The target was the phage gp6-like head-tail connector protein from Bacteroidales.

Target sequence: MELYVSVEALKAHLNVDYDNDDDYLESLSATAQASIEKYIQRPLSDCEKGGELNPMLIHAIKILAGGFYANREPVAYANAQPLPYTLDYLVRPFIKYT

Starting binder sequence: SSVEREVRALLRALERIIRRVRRLYRRARDPRRRRFLKEAIEGAKEAYKWVRKLGEEDDFTEEDREIVEDVIEQIEKLIQ

Predicted starting complex, target first:
């Protein structure tokens, strides 16, 4: 699965120095992407310009996945949670309204 | 051009909101509020770099402007 925020980018964001959690972090990054896509009601590819995802959404993925990691949440539980209100400033502007 | 004026106005607005959030961050004592404020500063800085890049590349659109104004508005609501 291709990620907008790689495991290495997420580890840099979180200051994680070892590889033991790489598979878990990969799953959390994927879960964060999916959660944001669900919230904005369109694929993240719609928010690319010049082949790059908007950096505000990159920042949102890092915050969301980082929050899951800090709380040691199981992937299934993280996948079921609503987006935290504190991310509205980054993700709400990208909602597709019909 | 009017696009150049809009980009400059947005960059100034982002500078203002970043300064406001920094002042709040310096005074905040609650760890969760401090984390939010730091993240908001970082997010607003990403928006600033993005607007500047699009302006320099002559790729700034009305949709881009609306996104940035909404980001500023959402930050303002959350820091009230």
């Amino acid at each position: 699965m291709e990620l907008y925020v790689s495991v290495e980018a997420l580890k840099a964001h979180l200051n994680v120095d070892y590889d033991n959690d790489d598979d878990y972090l990969e799953s959390l990054s994927a879960t964060a992407q999916a959660s944001i896509e669900k919230y904005i009601q369109r694929p993240l590819s719609d928010c690319e310009k010049g082949g790059e995802l908007n950096p505000m959404l990159i920042h949102a993925i890092k915050i969301l996945a980082g929050g899951f990691y800090a709380n040691r949440e199981p992937v299934a539980y993280a996948n079921a949670q609503p987006l935290p209100y504190t991310l509205d400033y980054l993700v709400r502007p990208f909602i597709k309204y019909t | 051009s009017s696009v150049e004026r809009e980009v400059r106005a947005l960059l100034r607005a982002l500078e203002r909101i970043i300064r406001r959030v920094r002042r709040l961050y310096r005074r905040a004592r609650d760890p969760r509020r401090r984390r939010f404020l730091k993240e908001a500063i970082e997010g607003a800085k990403e928006a600033y770099k993005w607007v500047r890049k699009l302006g320099e590349e002559d790729d700034f659109t009305e949709e881009d402007r609306e996104i940035v104004e909404d980001v500023i508005e959402q930050i303002e609501k959350l820091i009230q």

All structures and binding changes described here were computed by structure prediction, and none was measured.

## Variant 1: A47L

A47L was a predicted downgrade to binding relative to the template, the best design so far, which at this stage was the starting sequence. Ala47, in the binder's second helix, lay against Met56 of the target. Leucine kept that contact, but the binder's Trp50 lost its own contact with Met56. The larger side chain probably crowded a surface that the two positions had shared, and alanine was retained.

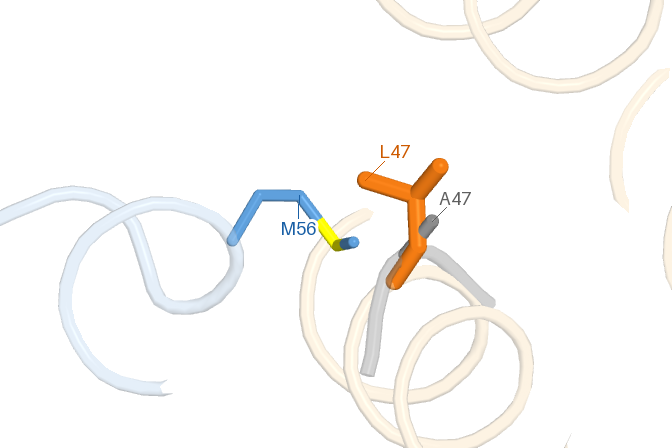
The A47L substitution beside target Met56, with the old side chain in gray, the new one in orange and the target in blue. Only one of the repeated predictions is pictured each time, with dashes for its possible hydrogen bonds; the discussion ignores those that don't recur across predictions.

## Variant 2: V71H

The V71H variant showed greatly reduced predicted binding. Val71, in the binder's third helix, also rested on target Met56, and with histidine there the complex could no longer be modelled reliably. A bulkier, polar ring is plausibly a poor replacement for a compact hydrocarbon group next to methionine. Valine stayed.

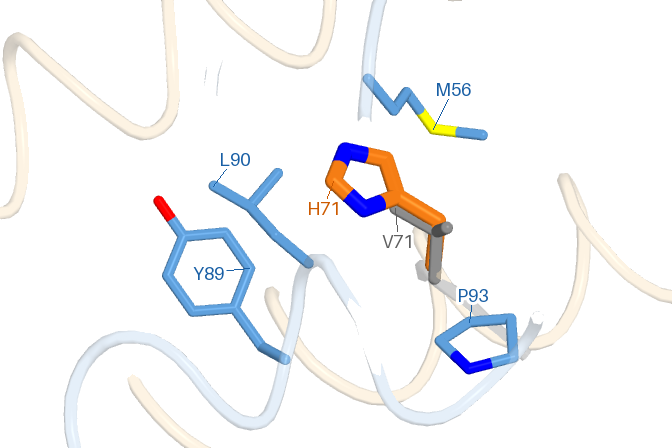
V71H with target Met56, Tyr89, Leu90 and Pro93.

## Variant 3: D64L

With D64L, predicted binding moved sharply downward. Asp64, in helix 3, had formed a salt bridge with Lys49 in a loop of the target. Leucine has no charge to offer a lysine, and the variant had no dependable binding arrangement. Loss of the ion pair was the likely cause, and the template kept its aspartate.

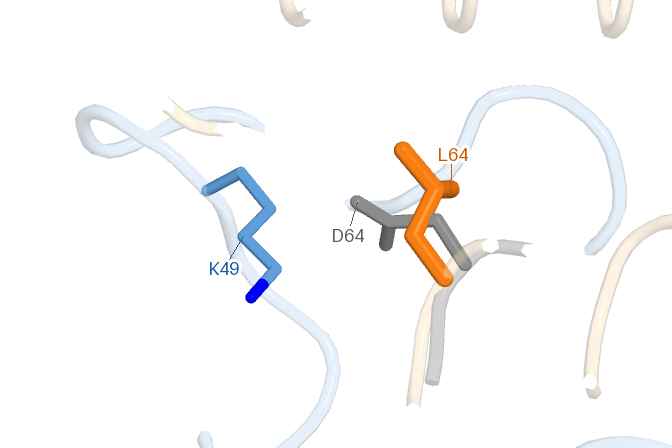
D64L and target Lys49.

## Variant 4: D59S

In the D59S variant, the binder's modelled hold on the target was weaker. Asp59, in the loop between helices 2 and 3, lay against target Lys49 and hydrogen-bonded to it through the backbone. Serine only grazed the lysine. Although any residue has a backbone, the aspartate's charge may have helped keep Lys49 close enough to use it. The substitution was dropped.

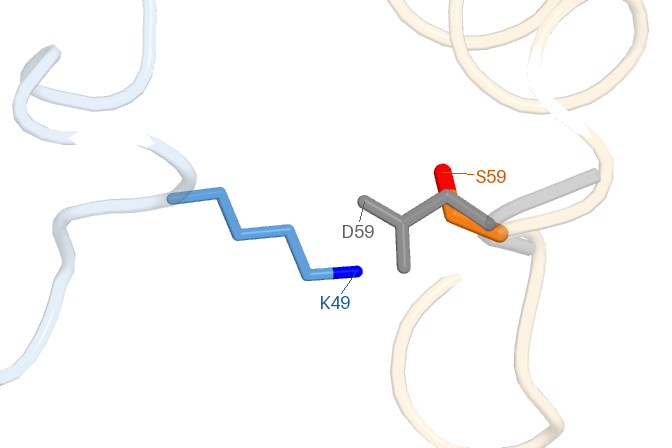
D59S and target Lys49.

## Variant 5: I75D

I75D amounted to a severe downgrade in predicted binding. Ile75, in helix 3, had made a nonpolar contact with target Tyr89, and the aspartate variant could not be placed on the target with confidence. A carboxylate is costly to strip of water and offers little greasy surface to an aromatic ring, which probably explained the loss. Isoleucine was kept.

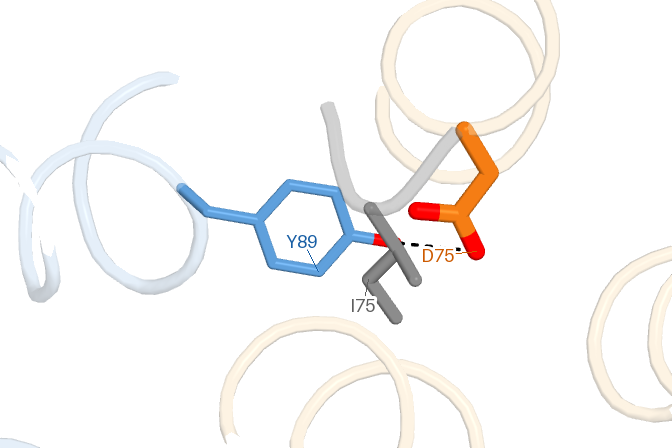
I75D and target Tyr89.

## Variant 6: E39G and D59W

The variant combining E39G and D59W showed reduced predicted binding. Glu39, in helix 2, had touched target Ile63 while its backbone hydrogen-bonded to target His59 and Tyr89. The binder's Asp59 had engaged target Lys49. No reliable complex emerged after the change. Glycine removes a side chain and tends to loosen a helix, while tryptophan replaces a loop charge with a large ring. Either could have been responsible, and neither was adopted.

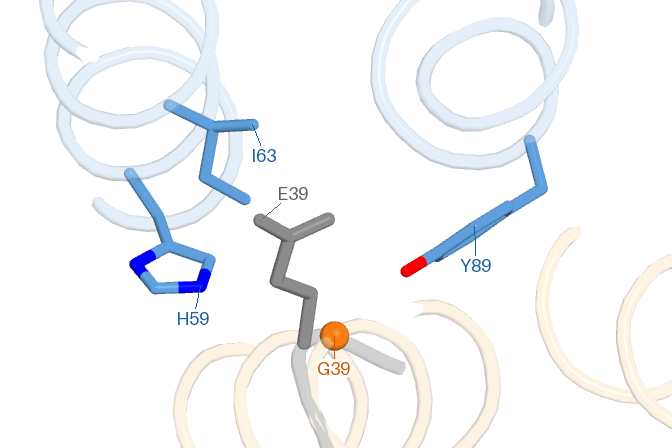
E39G with target His59, Ile63 and Tyr89.

## Variant 7: K53H and E63M

For K53H together with E63M, the direction of predicted binding was steeply downward. The binder's Lys53, in helix 2, had formed a salt bridge with target Glu52, whereas its Glu63, in helix 3, had no consistent target contact. The variant's position on the target was uncertain. Histidine is shorter than lysine and mostly uncharged, so a broken ion pair was the simplest explanation, though a contribution from E63M could not be excluded. Both were discarded.

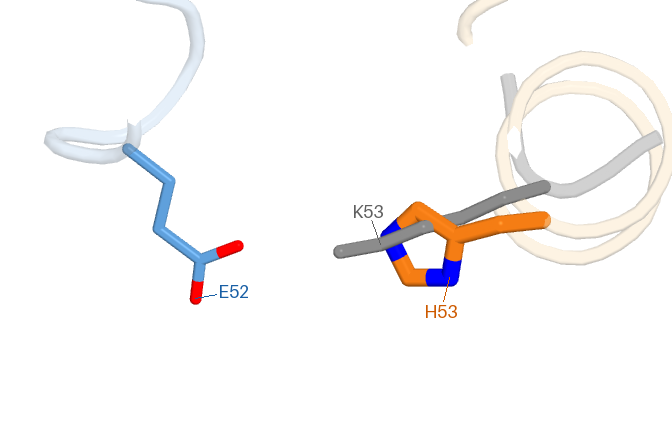
K53H and target Glu52.

## Variant 8: L78P

With L78P, the binder's predicted grip on the target loosened. Leu78, near the end of helix 3, had leaned on target Tyr89, but proline made no lasting contact. Far away, the binder's Asp59 also lost its close packing with target Lys49. Proline has little reach and lacks the amide hydrogen that a helix needs, so it may have both withdrawn a contact and distorted the helix end. The template was unchanged.

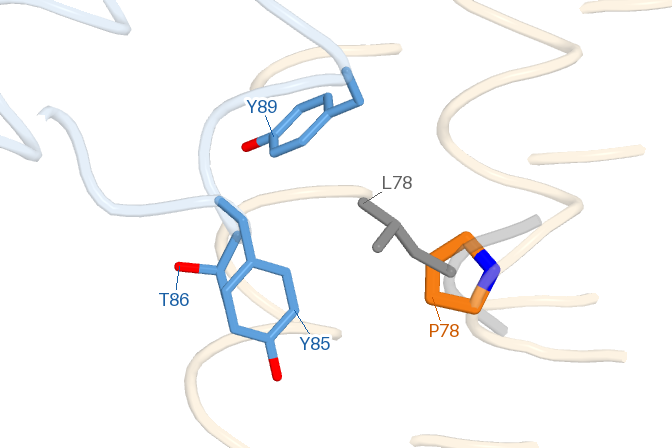
L78P with target Tyr85, Thr86 and Tyr89.

## Variant 9: I67M

I67M counted as a downgrade to predicted binding. Ile67, in helix 3, had sat against target Pro93 and Phe94, while the methionine variant yielded no trustworthy arrangement of the two chains. Both side chains are nonpolar, so shape may have mattered, with the stiff, branched isoleucine fitting these rings better than a flexible chain. Isoleucine remained.

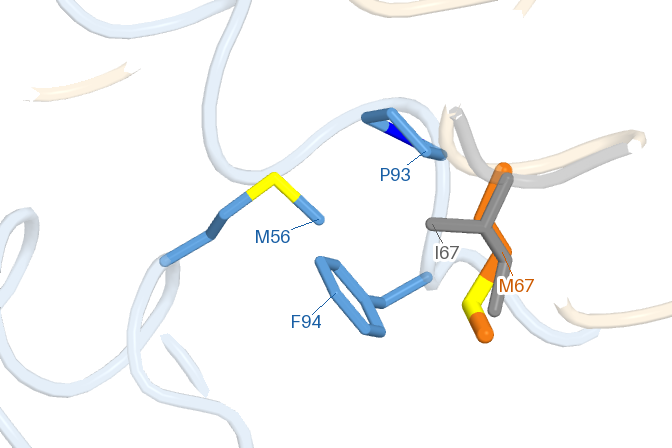
I67M with target Met56, Pro93 and Phe94.

## Variant 10: W50T

The W50T variant showed much poorer predicted binding. The indole of Trp50, in helix 2, had spanned target Asn54, Pro55 and Met56, where a loop enters a helix. With threonine, no well-defined complex was obtained. So small a side chain presumably could not cover this stretch, and tryptophan was retained.

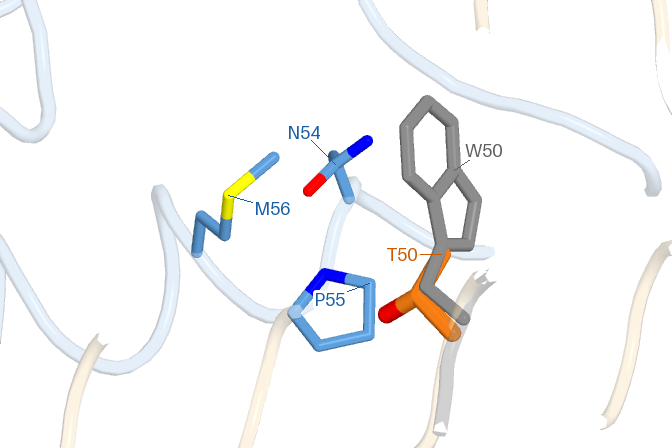
W50T with target Asn54, Pro55 and Met56.

## Variant 11: D70E

D70E shifted predicted binding upward. Asp70, in helix 3, touched target Pro93, and glutamate did the same, so the contacts did not explain the gain. Glutamate keeps the charge while adding a methylene group and a stronger preference for helices, either of which might have helped. This variant became the template.

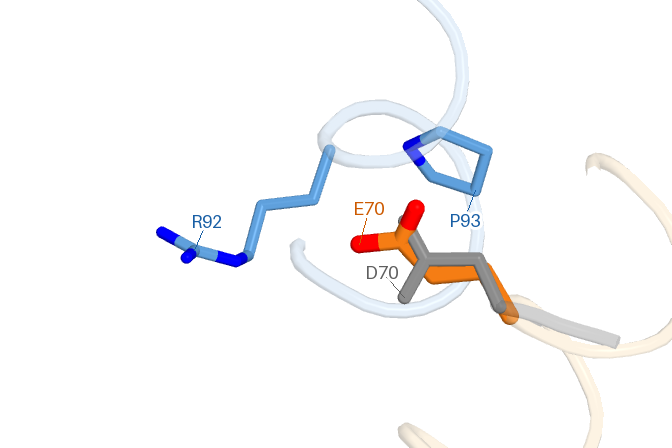
D70E with target Arg92 and Pro93.

## Variant 12: T61D and L78M

In the variant carrying T61D and L78M, the binder's modelled hold on the target was stronger. Thr61, in the binder's loop, had only brushed target Lys49, whereas aspartate formed a salt bridge with it. In this template Leu78 contacted target Tyr85, Thr86 and Tyr89, and methionine kept the last two.

Elsewhere, the binder's Ala40 gained a backbone hydrogen bond to target Tyr89 and its Leu54 settled against target Lys49, while its Gln74 lost contact with target Asp88. The added ion pair and the pliable methionine were both plausible contributors, but their effects could not be separated here. Both entered the template.

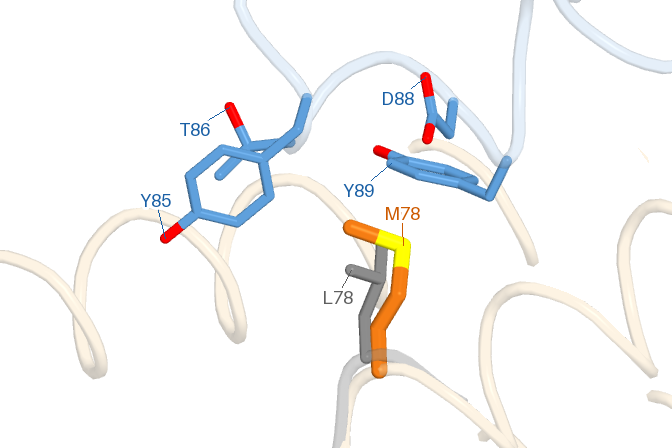
L78M with target Tyr85, Thr86, Asp88 and Tyr89.

## Variant 13: W50F and M78V

Together, W50F and M78V were a major downgrade to predicted binding. Phenylalanine preserved the contacts that Trp50 made in this template, with target Asn54 and Pro55. Valine lost those of Met78, with target Thr86 and Tyr89. New contacts from the binder's Ala40, Glu46 and Val71, to target Tyr89, Pro55 and Pro93 respectively, did not compensate.

Like proline earlier, valine seemed too short to reach the target from position 78. The smaller ring at position 50 may also have carried a cost, so the loss could not be assigned to one substitution. Neither was kept.

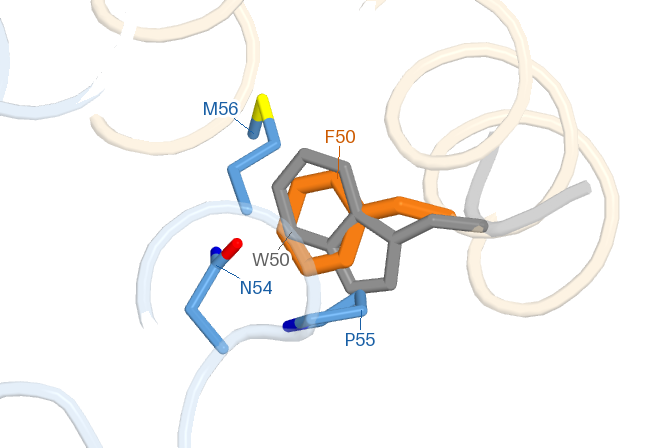
W50F with target Asn54, Pro55 and Met56.

## Variant 14: G43R

The G43R variant showed diminished predicted binding. The backbone of Gly43, in helix 2, had hydrogen-bonded to target His59. Arginine instead lay along target Met56 and Leu90 and hydrogen-bonded to the backbone of Tyr89 and Leu90. The binder's Glu46 also reached target Pro55, and its Trp50 reached target Lys49 and Leu53.

However, the binder's Phe36 came away from target Thr86 and Tyr89, and its Glu39 lost the backbone bond to His59. The long side chain appeared to have displaced helix 2 from a close fit that glycine allowed, trading established contacts for less useful ones. Glycine stayed.

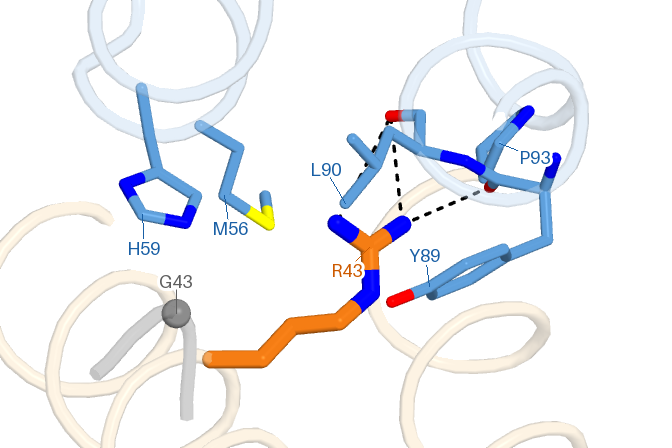
G43R with target Met56, His59, Tyr89, Leu90 and Pro93.

## Variant 15: E39D

E39D moved predicted binding in neither direction to any clear extent. Like glutamate, aspartate touched target Ile63 and kept the backbone hydrogen bonds to target His59 and Tyr89. Because those bonds came from the main chain, a slightly shorter side chain was probably easy to accommodate. The template retained Glu39.

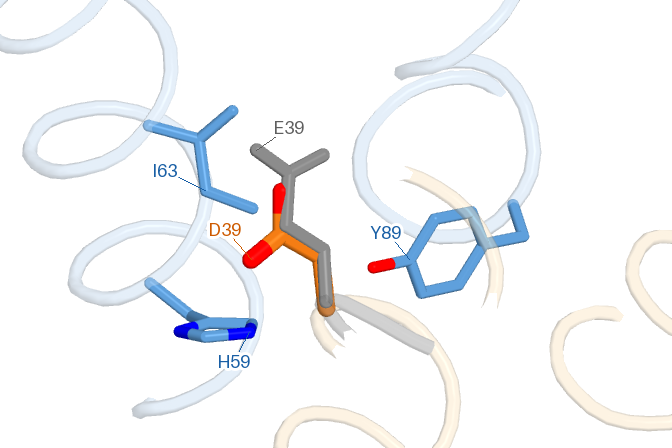
E39D with target His59, Ile63 and Tyr89.

## Variant 16: D61Q

In the D61Q variant, the binder's predicted hold on the target was essentially unchanged. Glutamine gave up the salt bridge from Asp61 to target Lys49, making only a glancing contact, and the binder's Leu54 also parted from that lysine. With the binder's Asp59 and Asp64 already nearby, a third acid may have added little. This cautioned against crediting the gain in variant 12 to the new ion pair alone. Asp61 remained in the template.

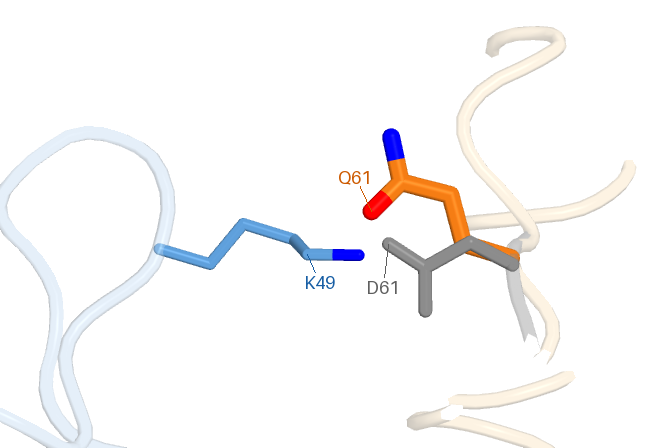
D61Q and target Lys49.

## Variant 17: A40M

A40M was a predicted upgrade to binding. Ala40, in helix 2, had met target Tyr89 through a backbone hydrogen bond. Methionine replaced that bond with side-chain contact against the tyrosine, while the binder's Phe36 lost its contact with the same residue. A flexible, sulfur-containing side chain suits an aromatic ring and probably covered this one more effectively. The substitution was carried forward.

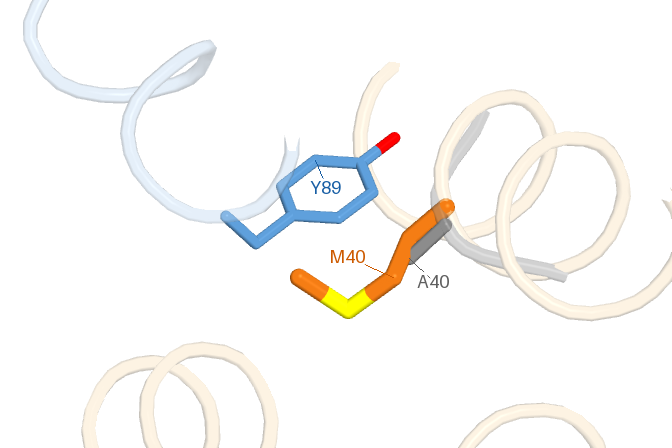
A40M and target Tyr89.

## The resulting design

The best design combined A40M, T61D, D70E and L78M. Its predicted binding was far better than that of the starting sequence, and its interface was modelled with confidence.

Final binder sequence: SSVEREVRALLRALERIIRRVRRLYRRARDPRRRRFLKEMIEGAKEAYKWVRKLGEEDDFDEEDREIVEEVIEQIEKMIQ

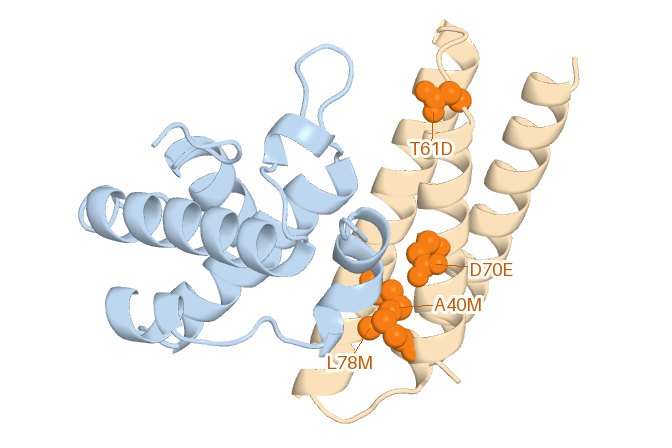
The whole final complex, with the target in pale blue, the binder in pale orange and the side chains that differ from the start as orange spheres.

## What the predictions favored

The predictions favored nonpolar cover for target Tyr89, supplied by the binder's Met40, Ile75 and Met78, with Gln74 alongside. Position 78 appeared to need the reach of leucine or methionine, and a charge at 75 was poorly tolerated. Target Met56 was best served by compact side chains, Ala47 and Val71. The binder's Trp50 provided a broad ring over target Asn54 and Pro55, branched Ile67 suited target Phe94, and glutamate was preferred to aspartate at position 70, beside target Pro93.

Along helix 2, the models favored a close approach, with the backbones of Glu39 and Gly43 bonding to target His59. Either acid served at 39, whereas arginine at 43 was unfavorable. Around the target's charged loop, they favored aspartates at binder positions 59 and 64 for target Lys49 and probably lysine at 53 for target Glu52. The acid at 61 appeared optional.

The changes to avoid were those that crowded the tight positions, shortened the large contact residues, put proline in helix 3 or removed the charges at 59 and 64. New contacts did not reliably improve predicted binding when established ones were lost in exchange.